The problem at this site on the target, an ACT domain-containing protein, is to satisfy two kinds of chemistry at once. An exposed strand edge offers backbone hydrogen bonds, while the helix and loop beside it mix hydrophobic side chains with polar groups. The starting minibinder, 65 residues long, meets them with its first strand and second helix.

Target sequence: MRVKQISIFLENKKGRLWKALSTLAEAGINLRALSLADTSEFGILRLIVPEPQEAAAVLEDKGFVVKIKDVVAVEMDDRPGGLSSILEVLKDYDLNLDYIYAFVHEKKDKAILFMSTEDLDALEGALRDAGVRMVPPEEVYSL

Starting binder: GFFAQVQKGDFVVTVVEKDGEVRVEISKDNEKSKEIKRVVEEVVESGSIDIFELFRKVYDVLVRN

Predicted complex (target, then binder):
């Protein structure tokens, strides 16, 4: 139950972000989700796309450093308390996360949380044991 | 370190923890943004930073009707 995420490392962030997004648009690759982690020296652009291998290939042809990584997606309520139940599961199972990013849908009563960790098997097991629904990749790509 | 981000439309809140320091970036300047800044200040002033609890509070403000 794992979603493919593309990480693009952006030096000289200004023009490179535009170039990365333009490259994907010209290849007809639609973004499902986008998260930008920005530091003083570089940025990390994280994308959820339906065709991750194709996206990585076109970006690499343009000189971008690209990594494909598995993440887990869960659905949660888009109201106070919705994130708390997920975090309680993570604390109960003593799971370490590398990063998380959430999208609150403007027209639905739900949000989606993406989670990255070194031990995806442990994360999936904890979520399953707690009855938390993981969002399958085909559903993520159709959102 | 730790990176957490929540967004609804073009309203984006990013929380980064590195070496015990917390940085929050907010894409808009509205009532929720002001409340999120106060929440961050309270957590930082407490001297005991729980980054998951901070992000939970940020999320709760952002999604509140």
């Amino acid at each position: 139950m794992r979603v493919k995420q593309i990480s693009i490392f952006l030096e000289n962030k200004k023009g490179r972000l535009w170039k990365a997004l333009s490259t994907l648009a010209e290849a007809g690759i639609n973004l499902r989700a986008l998260s930008l982690a920005d530091t003083s020296e570089f940025g990390i652009l994280r994308l959820i796309v339906p065709e991750p291998q194709e996206a990585a290939a076109v970006l690499e042809d343009k000189g971008f450093v690209v990594k494909i990584k598995d993440v887990v997606a869960v659905e949660m309520d888009d109201r106070p308390g919705g994130l708390s139940s997920i975090l309680e599961v993570l604390k109960d199972y003593d799971l370490n996360l590398d990063y998380i990013y959430a999208f609150v849908h403007e027209k639905k009563d739900k949000a989606i949380l993406f989670m990255s960790t070194e031990d995806l098997d442990a994360l999936e097991g904890a979520l399953r044991d707690a009855g938390v629904r993981m969002v399958p990749p085909e559903e993520v790509y159709s959102l | 370190g730790f990176f957490a981000q929540v967004q609804k439309g073009d309203f984006v809140v990013t929380v980064v923890e590195k070496d015990g320091e917390v940085r929050v970036e907010i894409s808009k300047d509205n009532e929720k943004s002001k409340e999120i800044k106060r929440v961050v200040e309270e957590v930082v002033e407490s001297g005991s930073i729980d980054i998951f609890e901070l992000f939970r509070k940020v999320y709760d403000v952002l999604v509140r009707n």

All structures and effects on binding here come from computer prediction, not measurement. Each mutant is compared with the parent, meaning the best design so far.

## Isoleucine at position 6

The first mutant has isoleucine in place of Val6, a binder strand residue that rests against the target's Ala102. The predicted binding verdict is strongly unfavorable, and no reliable complex emerges. The space between the paired strands may be too tight for an extra carbon.

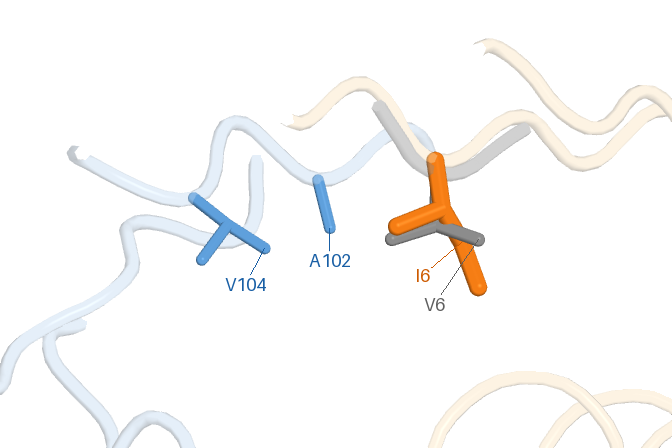
Isoleucine in place of Val6 near Ala102 and Val104, with the old side chain gray, the new one orange and target residues blue. The close-ups each come from a single predicted structure, whose polar contacts are dashed; the text follows the consensus of the predictions, so the two can differ.

## Methionine at position 59

Next is methionine in place of Tyr59, a helix residue that touches the target's Met76, Gly82 and Leu83 and hydrogen-bonds to its Asp77 backbone. This mutation sharply reduces predicted binding, leaving the pose uncertain. Methionine is hydrophobic but has neither ring nor hydroxyl, and either could matter.

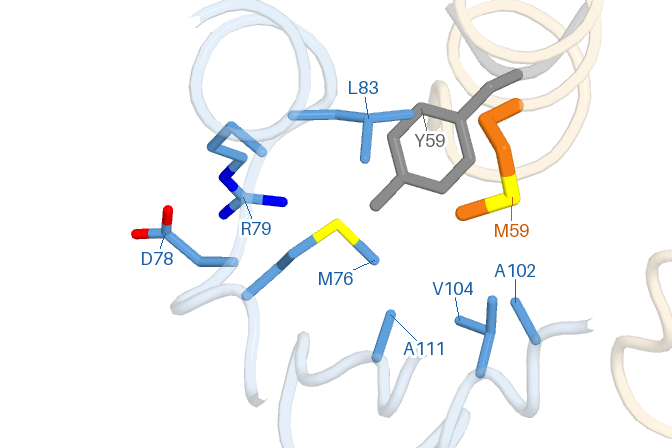
Methionine in place of Tyr59, with target residues including Met76, Leu83 and Ala102.

## Lysine at position 4

This mutant puts lysine in place of Ala4, whose methyl group meets the target's Ile100. The computed call is much weaker binding than the parent's, with no dependable pose. A long, charged side chain probably fits poorly in this small hydrophobic space.

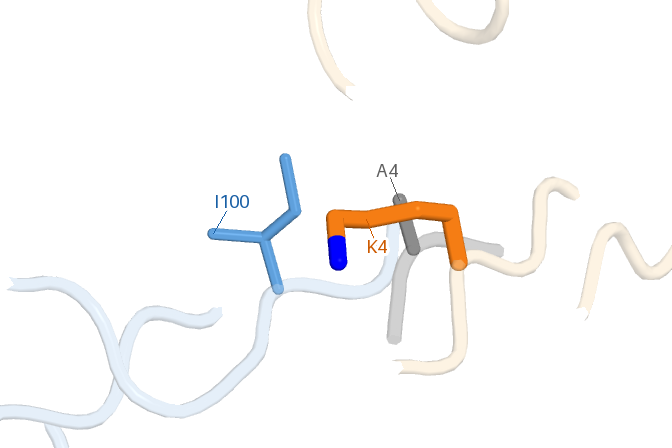
Lysine in place of Ala4, beside the target's Ile100.

## Alanine at position 63

With alanine in place of Val63, the change falls on a helix residue contacting the target's Asp78, Arg79, Pro80 and Val104. It would seem to leave predicted affinity far lower, and the binder cannot be placed with confidence. Valine's two methyl groups likely fill a gap that alanine cannot.

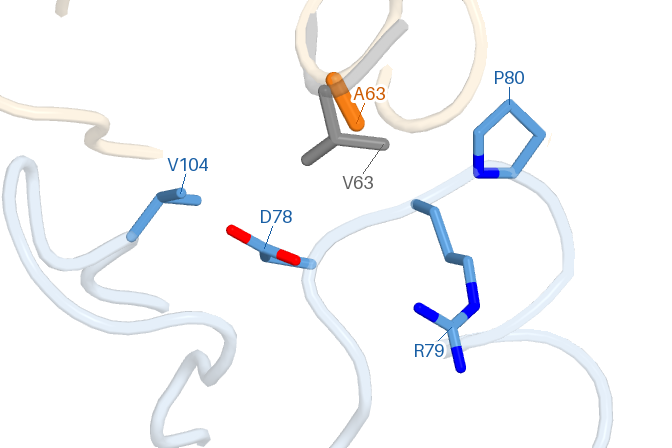
Alanine in place of Val63, overlaid on the parent's pose with the target's Asp78, Arg79, Pro80 and Val104.

## Leucine at position 2

Here we have leucine in place of Phe2, which lies against the target's Leu97, Asp98 and Ile100. The predicted verdict is favorable, and this mutant becomes the parent.

Leu2 touches the target's Leu97 and Tyr99. The binder's Phe3 gains a backbone hydrogen bond to Asp98, and its Phe52 and Tyr59 reach Leu97 and Ala102 respectively, although its Gln5, Gln7 and Gly9 each lose a hydrogen bond. Perhaps the smaller side chain lets this end of the strand settle closer.

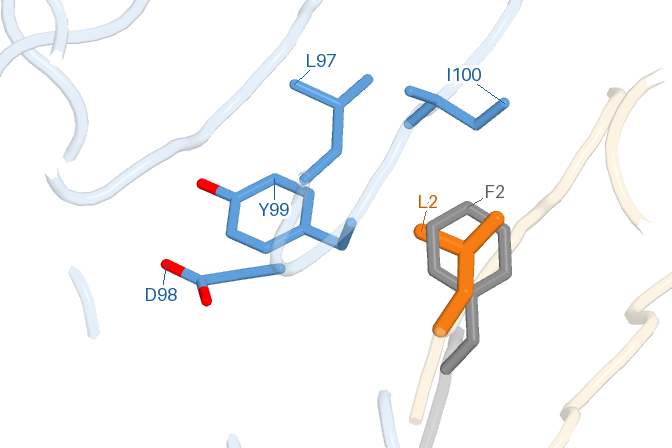
Leucine in place of Phe2, with the target's Leu97, Asp98, Tyr99 and Ile100.

## Leucine at position 52

On the helix, take leucine in place of Phe52, which now contacts the target's Leu87, Leu90, Lys91 and Leu97. The mutation boosts predicted binding, so the parent now carries both Leu2 and Leu52.

Leu52 touches only the target's Leu87. The binder's Gln7 regains its hydrogen bond to the Leu34 backbone, while the new contacts of its Phe3 and Tyr59 disappear. Contacts alone don't explain the gain, though a smaller hydrophobic group may seat the helix more comfortably.

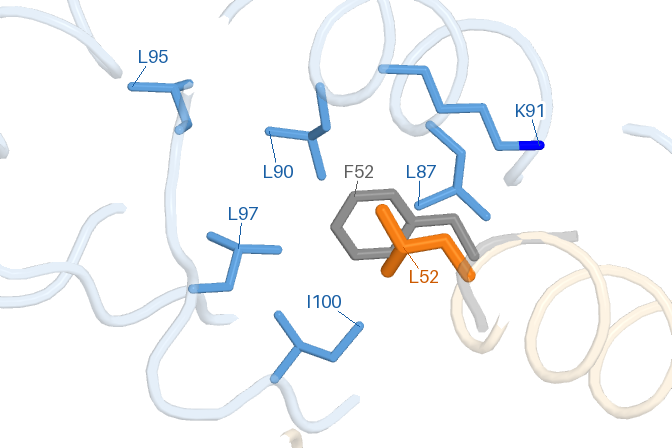
Leucine in place of Phe52, with target residues including Leu87, Leu90, Lys91 and Leu97.

## Phenylalanine at position 60

This mutant has phenylalanine in place of Asp60, a helix residue that touches the target's Pro80 and hydrogen-bonds to its Gly81 backbone. The computed call is greatly weakened binding.

The ring still meets Pro80, but the hydrogen bond is gone. Among other shifts, the binder's Ala4 and Leu52 lose their hydrophobic contacts. The target's loop probably needs a partner for its backbone NH, a role that suits a carboxylate.

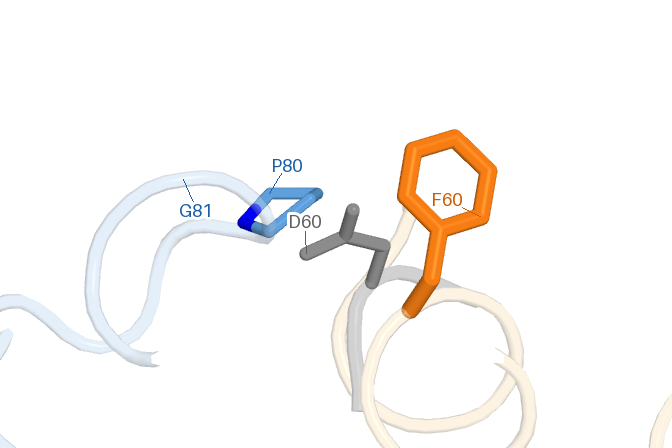
Phenylalanine in place of Asp60, beside the target's Pro80 and Gly81.

## Serine at position 5

Now consider serine in place of Gln5. In the parent, this glutamine hydrogen-bonds to the target's Ser35 and Leu36 backbone, touches Tyr101, and pairs through its main chain with Ile100 and Ala102. Predicted affinity comes out far lower.

Ser5 keeps only the main-chain pairing, and the binder's Gln7 loses its bond to the target's Leu34. Serine is presumably too short to reach across to the neighboring target strand.

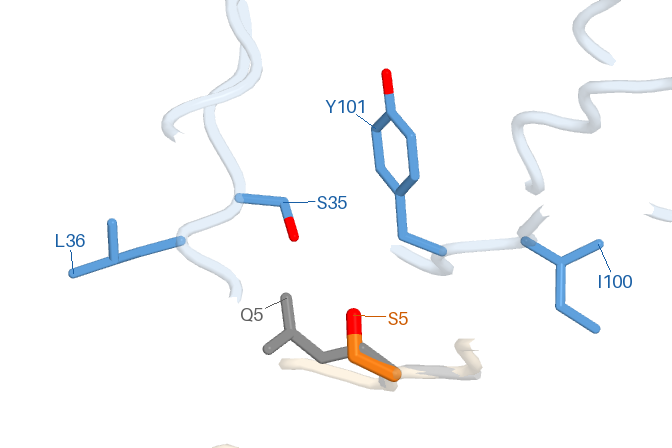
Serine in place of Gln5, with the target's Ser35, Leu36, Ile100 and Tyr101.

## Glutamate at position 7

Next comes glutamate in place of Gln7, which hydrogen-bonds to the target's Leu34 backbone, lies against Phe103, and pairs with the Ala102 and Val104 backbone. The modelled verdict is strongly unfavorable.

Glu7 keeps the pairing but trades Leu34 and Phe103 for packing and a hydrogen bond with Tyr101. The binder's Leu52 and Arg56 also leave the target's Leu87. Glutamate has glutamine's shape, so the likely trouble is its charge, or its inability to donate a side-chain hydrogen bond.

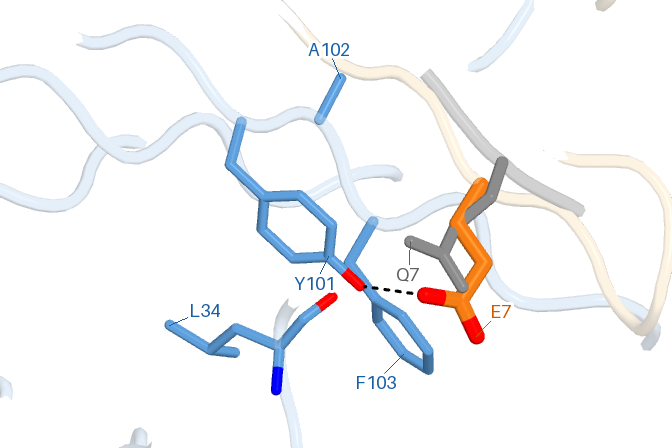
Glutamate in place of Gln7, with the target's Leu34, Tyr101, Ala102 and Phe103.

## Phenylalanine at position 4

Phenylalanine in place of Ala4 again changes the methyl that faces the target's Ile100. This mutation greatly reduces predicted binding.

The ring only grazes Ile100. A few contacts appear elsewhere, but the binder's Gln7 loses the target's Leu34 and its Tyr59 loses Gly82. Taken with the lysine result, this suggests there is little room here, whatever the polarity.

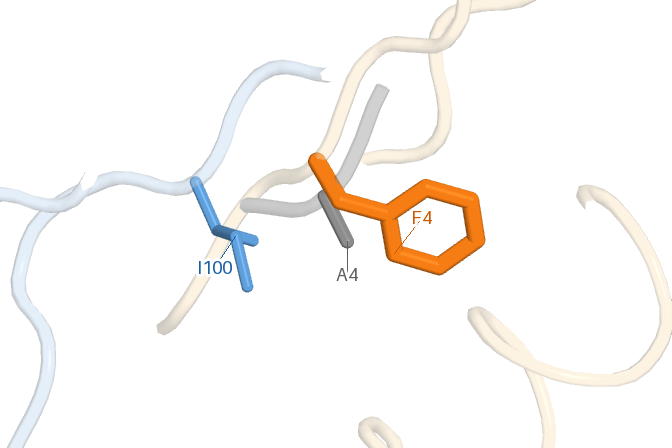
Phenylalanine in place of Ala4, beside the target's Ile100.

## Glutamine at position 52

This mutant has glutamine in place of Leu52, which rests on the target's Leu87. The computed call is much weaker than for the parent, with no trustworthy pose. Leucine and phenylalanine both give an interface here, so the patch probably needs a nonpolar partner.

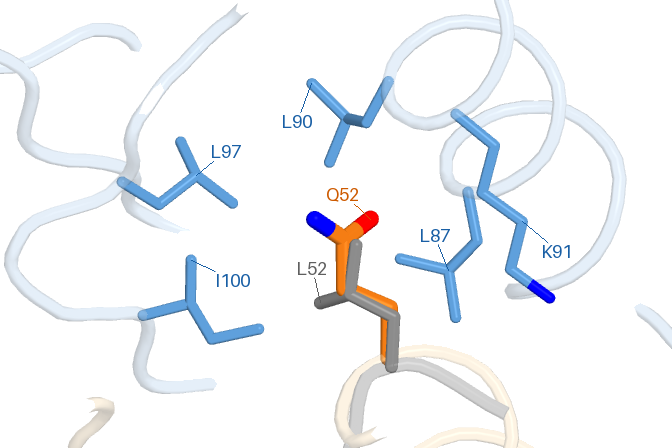
Glutamine in place of Leu52, overlaid on the parent's pose with target residues including Leu87, Leu90 and Leu97.

## Asparagine at position 59

Asparagine in place of Tyr59 swaps out the side chain that touches the target's Met76, Gly82 and Leu83 and bonds to its Asp77 backbone. Predicted affinity looks far lower, and no convincing complex forms. Asparagine can hydrogen-bond, but it likely lacks the reach and surface of tyrosine.

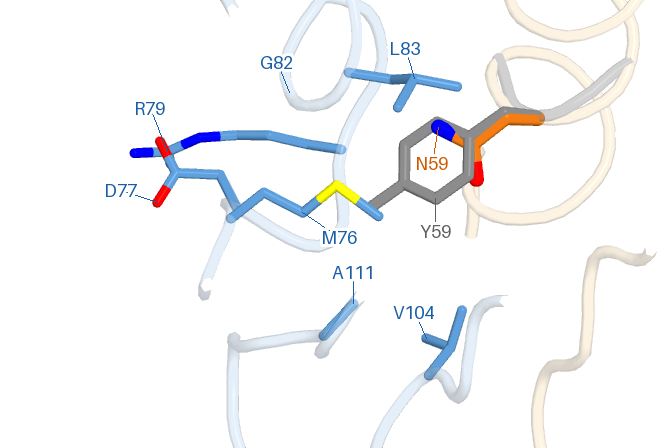
Asparagine in place of Tyr59, overlaid on the parent's pose with target residues including Met76, Asp77, Gly82 and Leu83.

## Histidine at position 64

Just beyond the binder's helix, histidine in place of Arg64 alters a residue that leans on the target's Pro80. The predicted verdict is unfavorable, though less so than for the earlier losses. His64 still touches Pro80, so the contacts don't explain the drop. Arginine's length or charge may contribute.

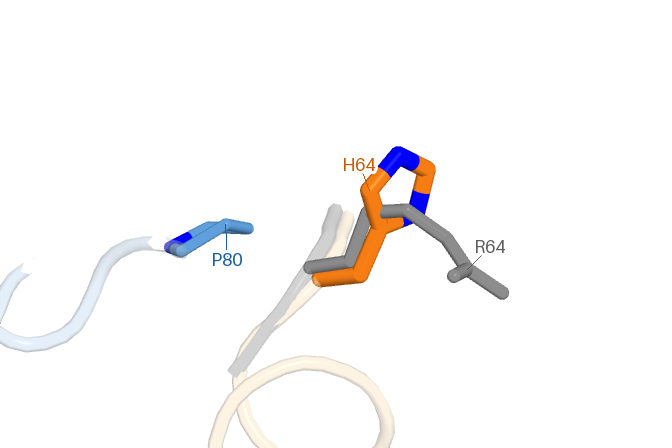
Histidine in place of Arg64, beside the target's Pro80.

## Leucine at position 60

Here leucine in place of Asp60 changes the partner of the target's Pro80 and Gly81 backbone. The mutation sharply reduces predicted binding.

The binder adopts a different pose, with Leu60 against the target's Lys14. Like phenylalanine, leucine cannot make the side-chain hydrogen bond to Gly81, which may help hold the helix in position.

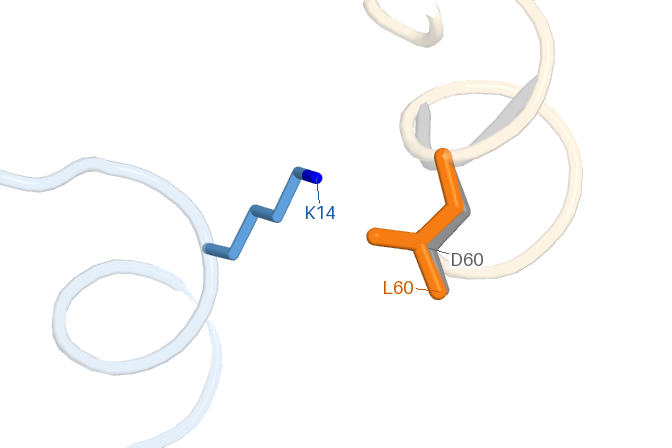
Leucine in place of Asp60 near the target's Lys14, with the parent overlaid on the mutant's pose.

## Tyrosine at position 7

This mutant has tyrosine in place of Gln7, whose side chain meets the target's Phe103 and Leu34 backbone. The computed call is essentially unchanged binding, and the parent stays.

Tyr7 keeps the strand pairing and the Phe103 contact, adds the target's Ser35, and hydrogen-bonds to the Leu36 backbone instead. The binder's Lys8 loses the target's Glu106. Unlike glutamate, tyrosine is neutral and can donate a hydrogen bond, which may be why it is tolerated.

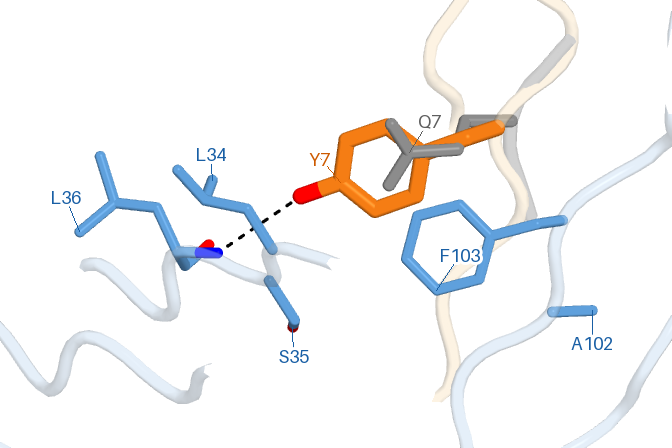
Tyrosine in place of Gln7, with target residues including Leu34, Ser35, Leu36 and Phe103.

## Leucine at position 59

Leucine in place of Tyr59 returns to the contact with the target's Met76, Gly82, Leu83 and Asp77 backbone. It would seem to leave predicted affinity far lower, again without a credible pose. Together with methionine and asparagine, this suggests that neither hydrophobicity nor polarity suffices in a smaller side chain.

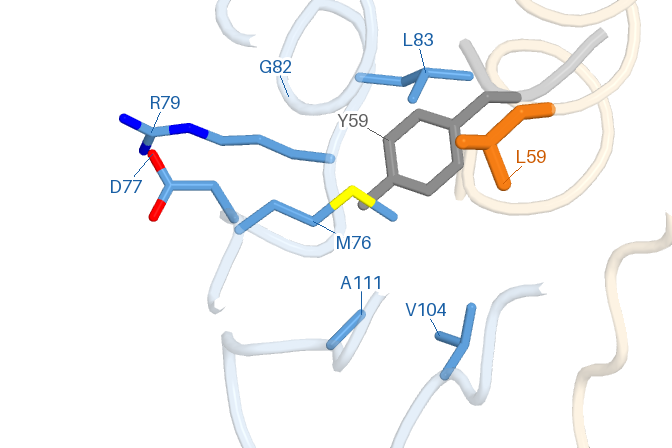
Leucine in place of Tyr59, with target residues including Met76, Asp77, Gly82 and Leu83.

## What the target wants

The best design has leucine in place of both Phe2 and Phe52. It has a confidently modelled interface and is predicted to bind far better than the starting binder.

Final binder: GLFAQVQKGDFVVTVVEKDGEVRVEISKDNEKSKEIKRVVEEVVESGSIDILELFRKVYDVLVRN

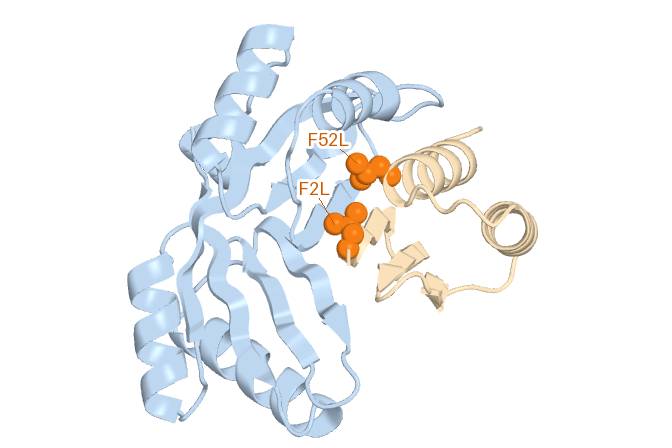
The final complex, with the target pale blue, the binder pale orange and the side chains that differ from the start as orange spheres.

The predictions favor a binder strand that pairs with the target's Ile100, Ala102 and Val104. On that strand, they prefer leucine at 2, small side chains at 4 and 6 (alanine and valine), glutamine at 5 to reach the target's Ser35 and Leu36, and a neutral hydrogen-bond donor, glutamine or tyrosine, at 7.

Along the binder's helix, they favor leucine at 52 against the target's Leu87. Tyr59, Asp60 and Val63 appear to anchor the binder to the target loop running from Asp77 to Gly81, with Arg64 preferred over histidine beside them. The binder's Asp50 and Glu53 also form modelled salt bridges with the target's Lys91, though neither is tested by mutation.

The changes to avoid, by these predictions, are extra bulk at 4 or 6, shorter side chains at 5, 59 or 63, negative charge at 7, a polar residue at 52 and a hydrophobic one at 60.